A leucine on a strand of the target, a universal stress protein from Pseudomonadota, lay at the middle of the site where a 71-residue minibinder was docked.

Target sequence: MYKQILLAYDGSKAGQKALLDCQEIAQWSQASLTLIAVTPLYMDLIGVEGGVYDRSLAEHEKEKYTAVLNEGLSQLAAAGHQAKGEVVVGETVDEITKYAKKISADLIVVGHKHLDGWAARWWRGSVSKSLIEHAPCSVLVVITH

Starting binder sequence: PPIDDYPLVIKAVIKEKHITNPYEAAAYSEKRLRNEYGANAELDYDKDLDVIVVNIDGQDILYIPWEELQQ

Co-folded model of the target and the binder:
């Protein structure tokens, strides 16, 4: 029985389905639920054509991820689930793994959009595979089509 | 069954049948889940990641470390 669930939430369709699955798990097990939103490093905000660091772009991205997190927390609260929320800056797999260890999570939940064709094979849930490889606990991948 | 029941069922099968082989654990647990719980689940073992892979209804995939199922 899972007791401490960490949901990596990005507000996407797959992330919203993962949020619904987490509500269901928490209802059955009365598990604690924590949402994490990972904001990219400032270096990742630099464009392909050679970067110009723009502090307002970095602040905008952080505000965007904070709004996404708060929207997810509000949905859970409306369904009767009080969850903790955390916005972190860094590499997605590293930050999810680090935070899962910090809170002693026994389940990590992520959303993944299923992609057909050649691009799907190359994209191949590189976050999901790397996450499973380094995760300190079970990982649930919620797939949308 | 609820997603958090899958590790419990797998552990029970491992204990009941004295299983030490993760491929057998996946095969026997899949039968138990399908026959006794009506679950539409496929179970496999991934040797490279050392995890039991649970594909639930062709949609959700739960990855459970083999190490955790032996505790």
């Amino acid at each position: 029985m899972y007791k401490q669930i960490l949901l990596a939430y990005d507000g996407s369709k797959a992330g919203q389905k993962a949020l619904l699955d987490c509500q269901e798990i928490a209802q059955w097990s009365q598990a604690s639920l924590t949402l994490i939103a990972v904001t990219p490093l400032y270096m990742d905000l630099i464009g392909v054509e050679g970067g110009v660091y723009d502090r307002s772009l970095a602040e905008h991205e952080k505000e965007k991820y904070t709004a996404v997190l708060n929207e997810g927390l509000s949905q859970l609260a409306a369904a009767g689930h009080q969850a903790k929320g955390e916005v972190v800056v860094g590499e997605t797999v590293d930050e999810i793994t680090k935070y899962a260890k910090k809170i002693s999570a026994d389940l990590i939940v992520v959303g993944h959009k299923h992609l057909d064709g050649w691009a799907a094979r190359w994209w191949r849930g590189s976050v999901s595979k790397s996450l499973i490889e380094h995760a300190p606990c079970s990982v649930l991948v919620v797939i949308t089509h | 069954p609820p997603i958090d029941d899958y590790p419990l069922v797998i552990k029970a099968v491992i204990k009941e049948k004295h299983i030490t082989n993760p491929y057998e654990a996946a095969a026997y647990s899949e039968k138990r889940l399908r026959n006794e719980y009506g679950a539409n689940a496929e179970l496999d073992y991934d040797k490279d990641l050392d995890v039991i892979v649970v594909n639930i209804d062709g949609q959700d995939i739960l990855y459970i470390p083999w190490e955790e199922l032996q505790q």

All structures and outcomes here were computed, and none was checked at the bench.

That leucine was target L140, contacted by binder I3 and L62. The binder's third strand ran alongside it, with Q59, I61 and Y63 making backbone hydrogen bonds to target I143, V141 and V139. Each mutant was compared with its parent, the best design up to that point.

The thing to know about P65Y is that it was predicted to weaken the interaction greatly. Binder P65, on the third strand, had rested against target C137 and S138, and the mutant had no reliable docked position. Tyrosine may have been too large, or proline's rigid backbone may have mattered.

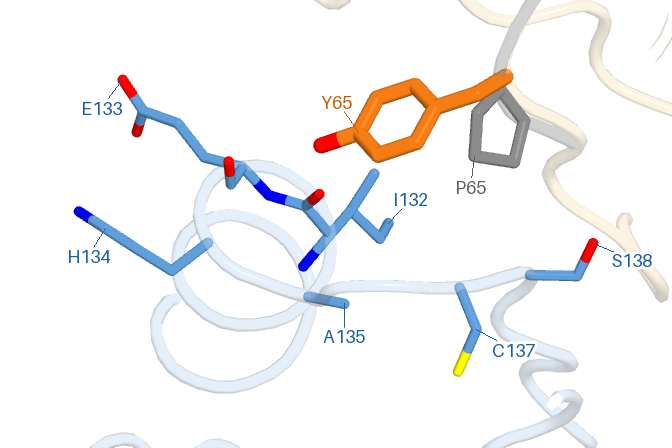
P65Y, laid onto the parent's pose, is shown near target C137 and S138, with the old side chain gray, the new one orange and target residues blue. Here and below, any dashes link polar atoms that lie close in one sampled model; the text goes by what most predictions agree on, which may be fewer bonds.

For L49Y, the predicted affinity declined steeply. This binder loop leucine had leaned on target E133, and with tyrosine no convincing complex emerged. A broad, rigid ring perhaps fitted poorly against that target helix.

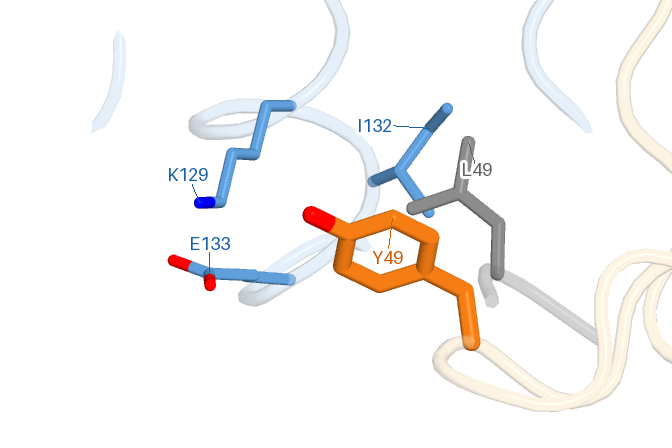
L49Y is shown with target K129, I132 and E133.

The computed affinity of I3Y/L8F sank far below the parent's. In the binder's first helix, I3 had nestled against target I25 and L140, while L8 only grazed target M1. The mutant's placement was uncertain. Crowding at position 3 is plausible, but the swaps were not tested separately.

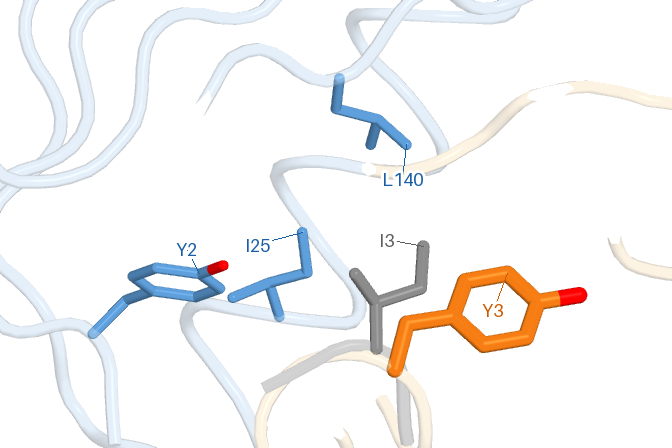
I3Y, laid onto the parent's pose, is shown with target Y2, I25 and L140.

V51A was predicted to weaken the interaction. Binder V51, on the second strand, had only brushed target I132, yet the alanine mutant could not be placed with confidence. Valine favors strands, so it may have supported the binder's own fold.

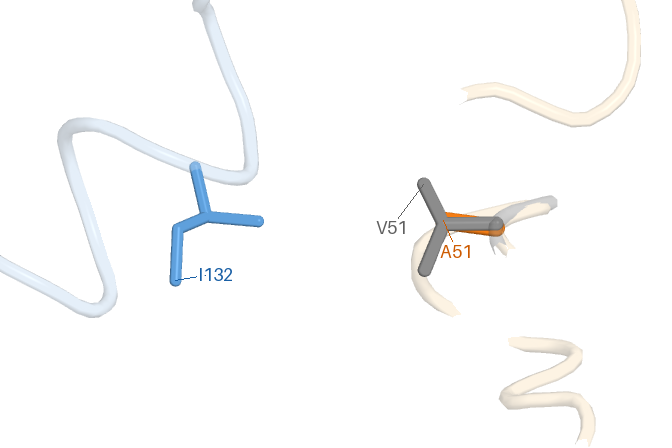
V51A is shown with target I132.

With P7K, the modelled affinity improved greatly. Both proline and lysine at this first-helix position lay against target Y2. Elsewhere, binder D60 gained a hydrogen bond to the backbone of target I143, and binder P2 lost contact with target W28. The local contacts explain little, though lysine's backbone flexibility or charge may have helped. This mutant became the parent.

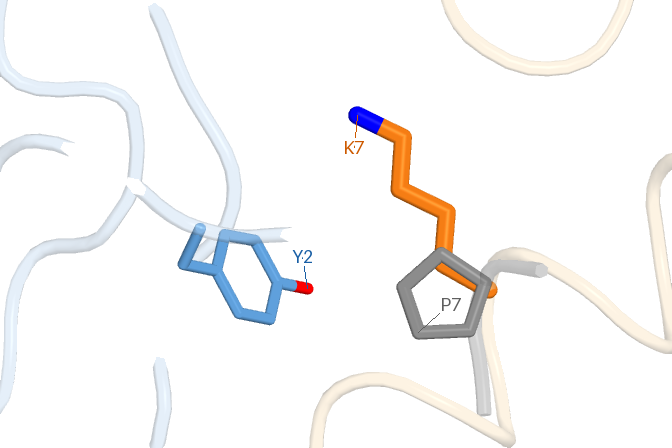
P7K is shown with target Y2.

The expected affinity of P1M/D44E rose above the parent's. Neither the binder's first residue nor position 44, on its first strand, touched the target consistently before or after. The contacts offer no explanation, and neither swap can be credited alone. Both were carried forward.

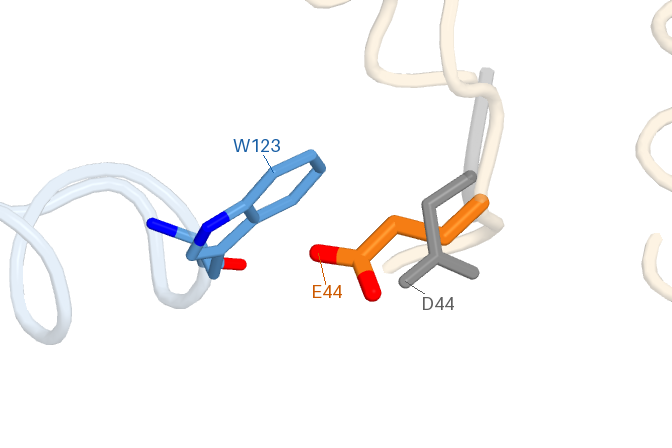
D44E is shown with target W123.

E44K was predicted to leave the interaction about where it was. Neither side chain had a lasting target contact, consistent with the tolerated charge reversal. The parent kept E44.

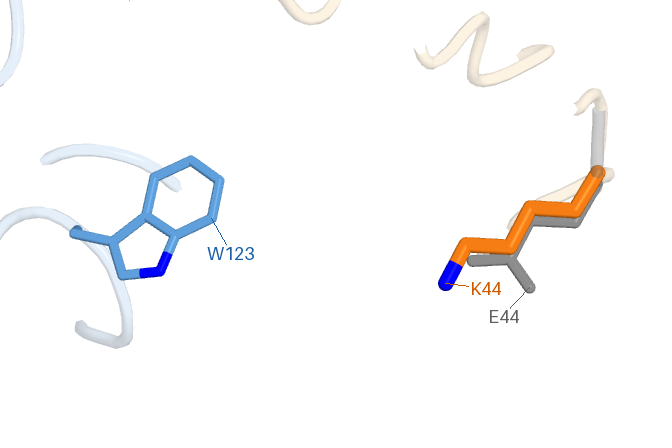
E44K is shown with target W123.

For D4S/L62A, the computed affinity fell sharply. Binder D4, in the first helix, had contacted target M1 and Y2 and hydrogen-bonded to the latter's backbone, while binder L62 covered target L140. No dependable complex remained. Shortening either side chain could have removed an anchor.

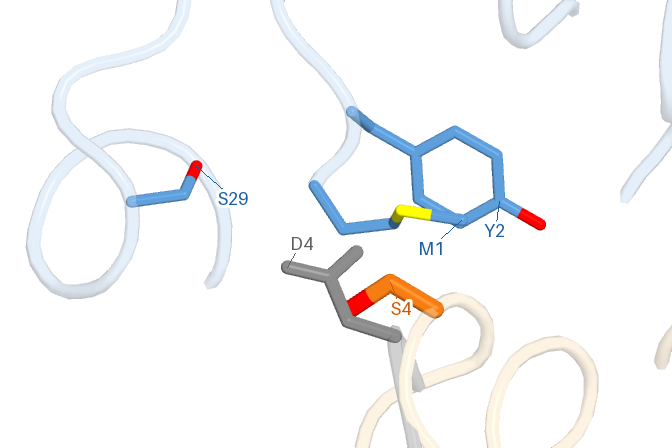
D4S, laid onto the parent's pose, is shown with target M1, Y2 and S29.

The predicted affinity of I64V stayed about level with the parent's. Both residues on the binder's third strand merely skimmed target S138. Valine kept the branched, hydrophobic character, which apparently sufficed, but the swap was not adopted.

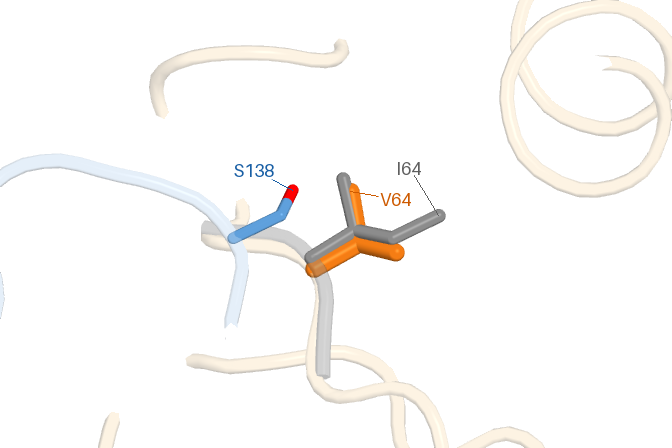
I64V is shown with target S138.

E44R weakened the modelled interaction. Position 44 still made no regular target contact, but binder D60 lost its salt bridge to target K17 and moved away from target D21. Binder Q59 traded a hydrogen bond to target I143 for packing, and binder I61 met target L140. Since lysine had been tolerated, positive charge alone is an unlikely cause.

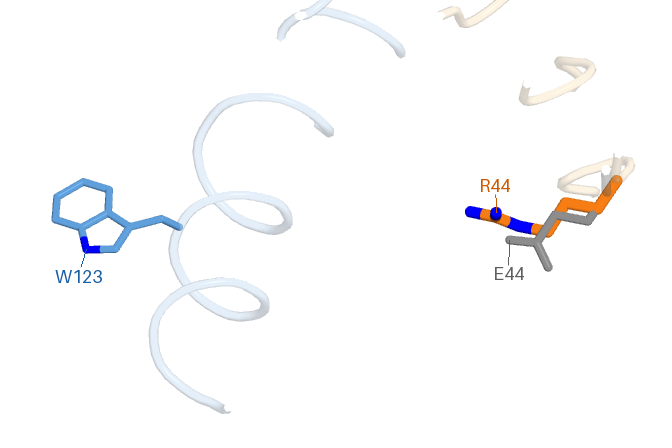
E44R is shown with target W123.

For L49D/I64S, the expected affinity dropped a long way. In the parent, binder L49 lay against target I132 and E133, and I64 grazed target S138. The mutant's docking was unresolved. Aspartate would bring negative charge beside target E133, and with the L49Y result this suggests leucine's shape and neutrality suited the spot. Serine at 64 may also have contributed.

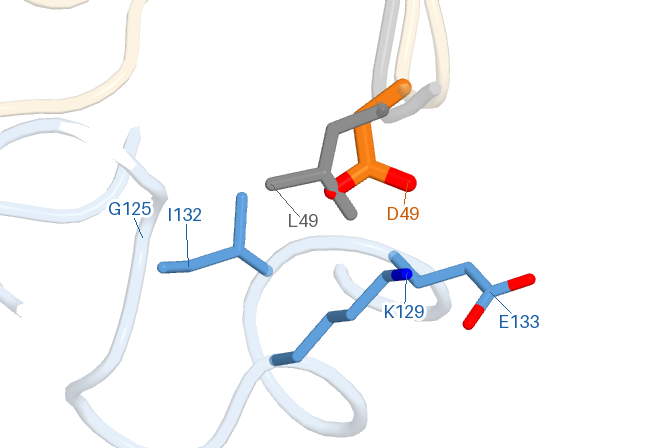
L49D, laid onto the parent's pose, is shown with target K129, I132 and E133.

The predicted affinity of G58D/L62V ended far below the parent's. Binder G58, in a loop, had no persistent contact, and aspartate only brushed target I143 and H145. Where L62 had sat firmly on target L140, valine just grazed it, along with target Y2 and V139. Binder D60 also shifted from target V142 to L140. Both mutants that shortened L62 fared badly, hinting that its reach mattered, although each carried another swap.

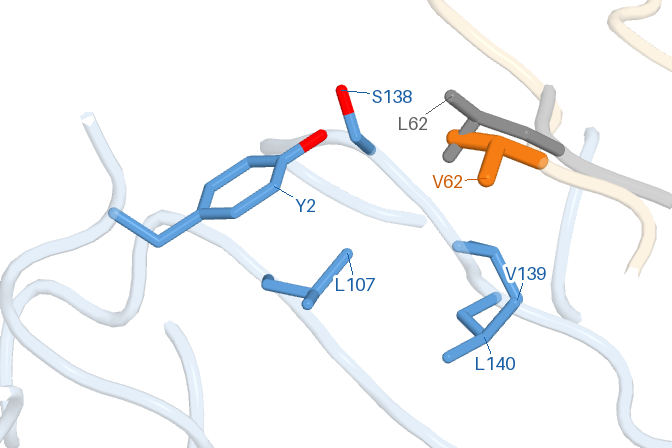
L62V is shown with target Y2, V139 and L140.

D48G/I61M was computed to make little difference to the interaction. Binder loop position 48 stayed clear of the target. Methionine at 61 kept the backbone hydrogen bond to target V141 and added contact with target W123, without a net benefit for the pair. Neither swap was kept.

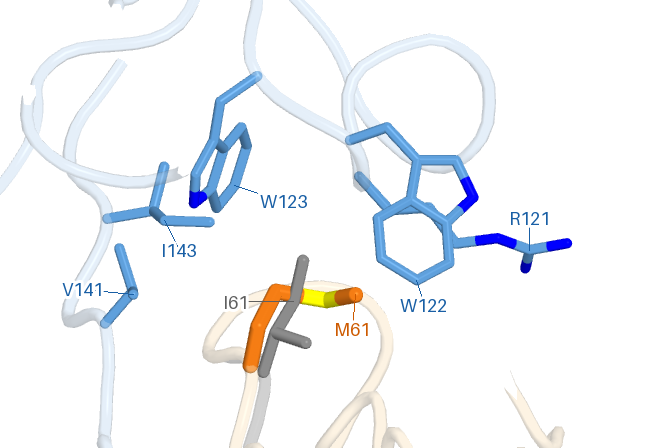
I61M is shown with target W123, V141 and I143.

For E44I, the modelled affinity declined. Neither residue engaged the target steadily, so the contacts do not account for the loss.

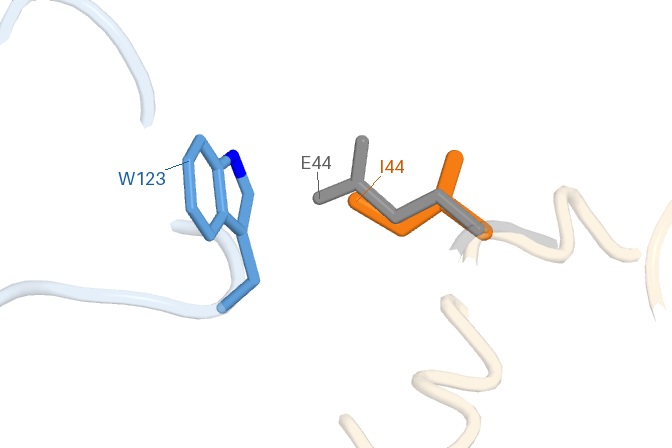
E44I is shown with target W123.

The expected affinity of D60E remained close to the parent's. On the third strand, binder D60 had formed a salt bridge with target K17, contacted V142 and hydrogen-bonded to the backbone of I143, while sitting near the like-charged target D21. Glutamate retained only that unfavorable proximity. Binder Q59 gained a hydrogen bond to target K17 and binder V53 met target W122, perhaps compensating. The parent was unchanged.

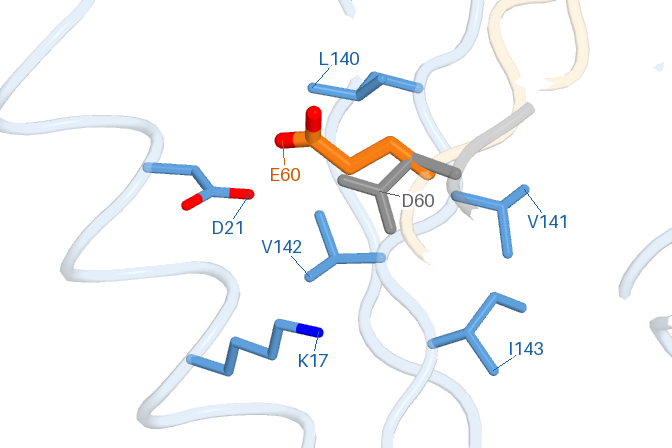
D60E is shown with target K17, D21 and V142.

K7E was predicted to weaken the interaction. Binder K7 touched target Y2 only lightly in this parent, whereas glutamate hydrogen-bonded to target Y2 and S138. However, binder E68 lost its own bond to S138, binder I3 left target Y2, and binder Q59 lost a bond to target I143. The new acid may have displaced E68, gaining hydrogen bonds at the expense of existing ones.

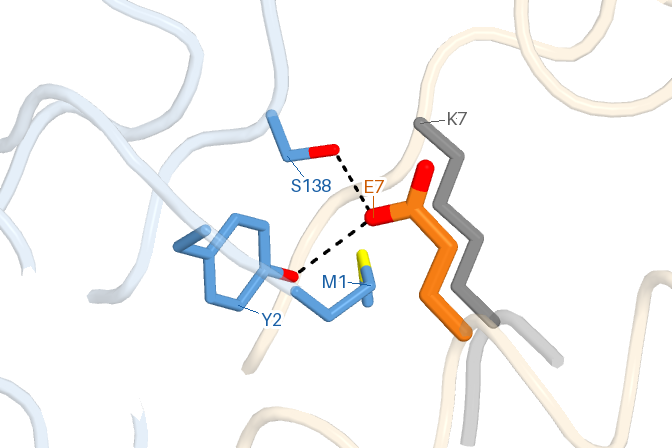
K7E is shown with target M1, Y2 and S138.

For D60Y, the computed affinity improved. Tyrosine gave up aspartate's salt bridge and its bond to the target I143 backbone, but hydrogen-bonded to both target K17 and D21 and lay against D21, L140 and V142. Binder D4 also lost its hydrogen bond to target Y2. A neutral hydroxyl can donate and accept hydrogen bonds, so it likely suited the oppositely charged pair better than either acid, while the ring covered hydrophobic surface. The swap was kept.

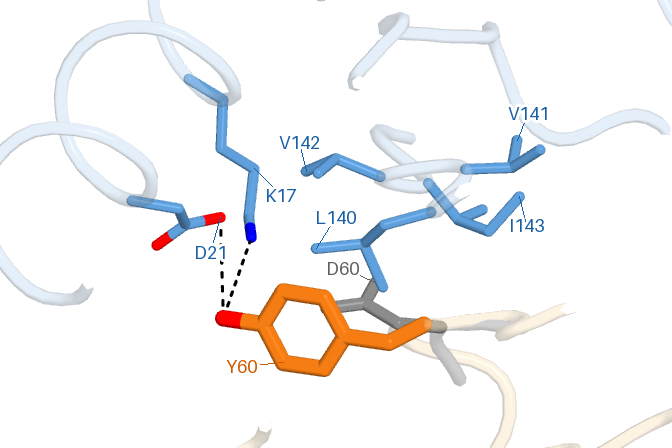
D60Y is shown with target K17, D21, L140 and V142.

The best design overall was P1M/P7K/D44E/D60Y, with a confidently modelled interface and far better predicted binding than the start.

Final binder sequence: MPIDDYKLVIKAVIKEKHITNPYEAAAYSEKRLRNEYGANAELEYDKDLDVIVVNIDGQYILYIPWEELQQ

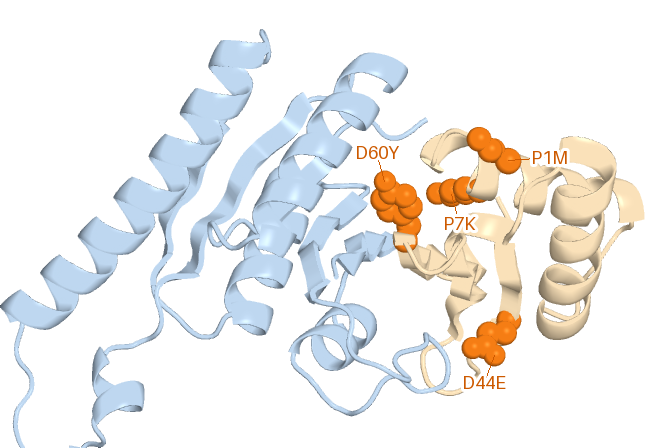
The final complex is shown with the target pale blue, the binder pale orange and side chains that differ from the start as orange spheres.

For this target, the predictions favor a binder strand that pairs with target V139, V141 and I143, with hydrophobic side chains on either face. The best design covered target L140 with I3, Y60 and L62, and target I132 with L49 and Y63. Tyrosine was preferred over an acid at binder position 60, facing target K17 and D21, and lysine over proline or glutamate at position 7, beside target Y2. Binder D4 held target M1 and Y2, while P65 and E68 met target S138.

The predictions argue against tyrosine at binder positions 49 and 65, alanine at 51, and arginine or isoleucine at 44. Less certainly, because the evidence came from paired swaps, they discourage enlarging I3, shortening D4 or L62, and placing an acid at 49 beside target E133.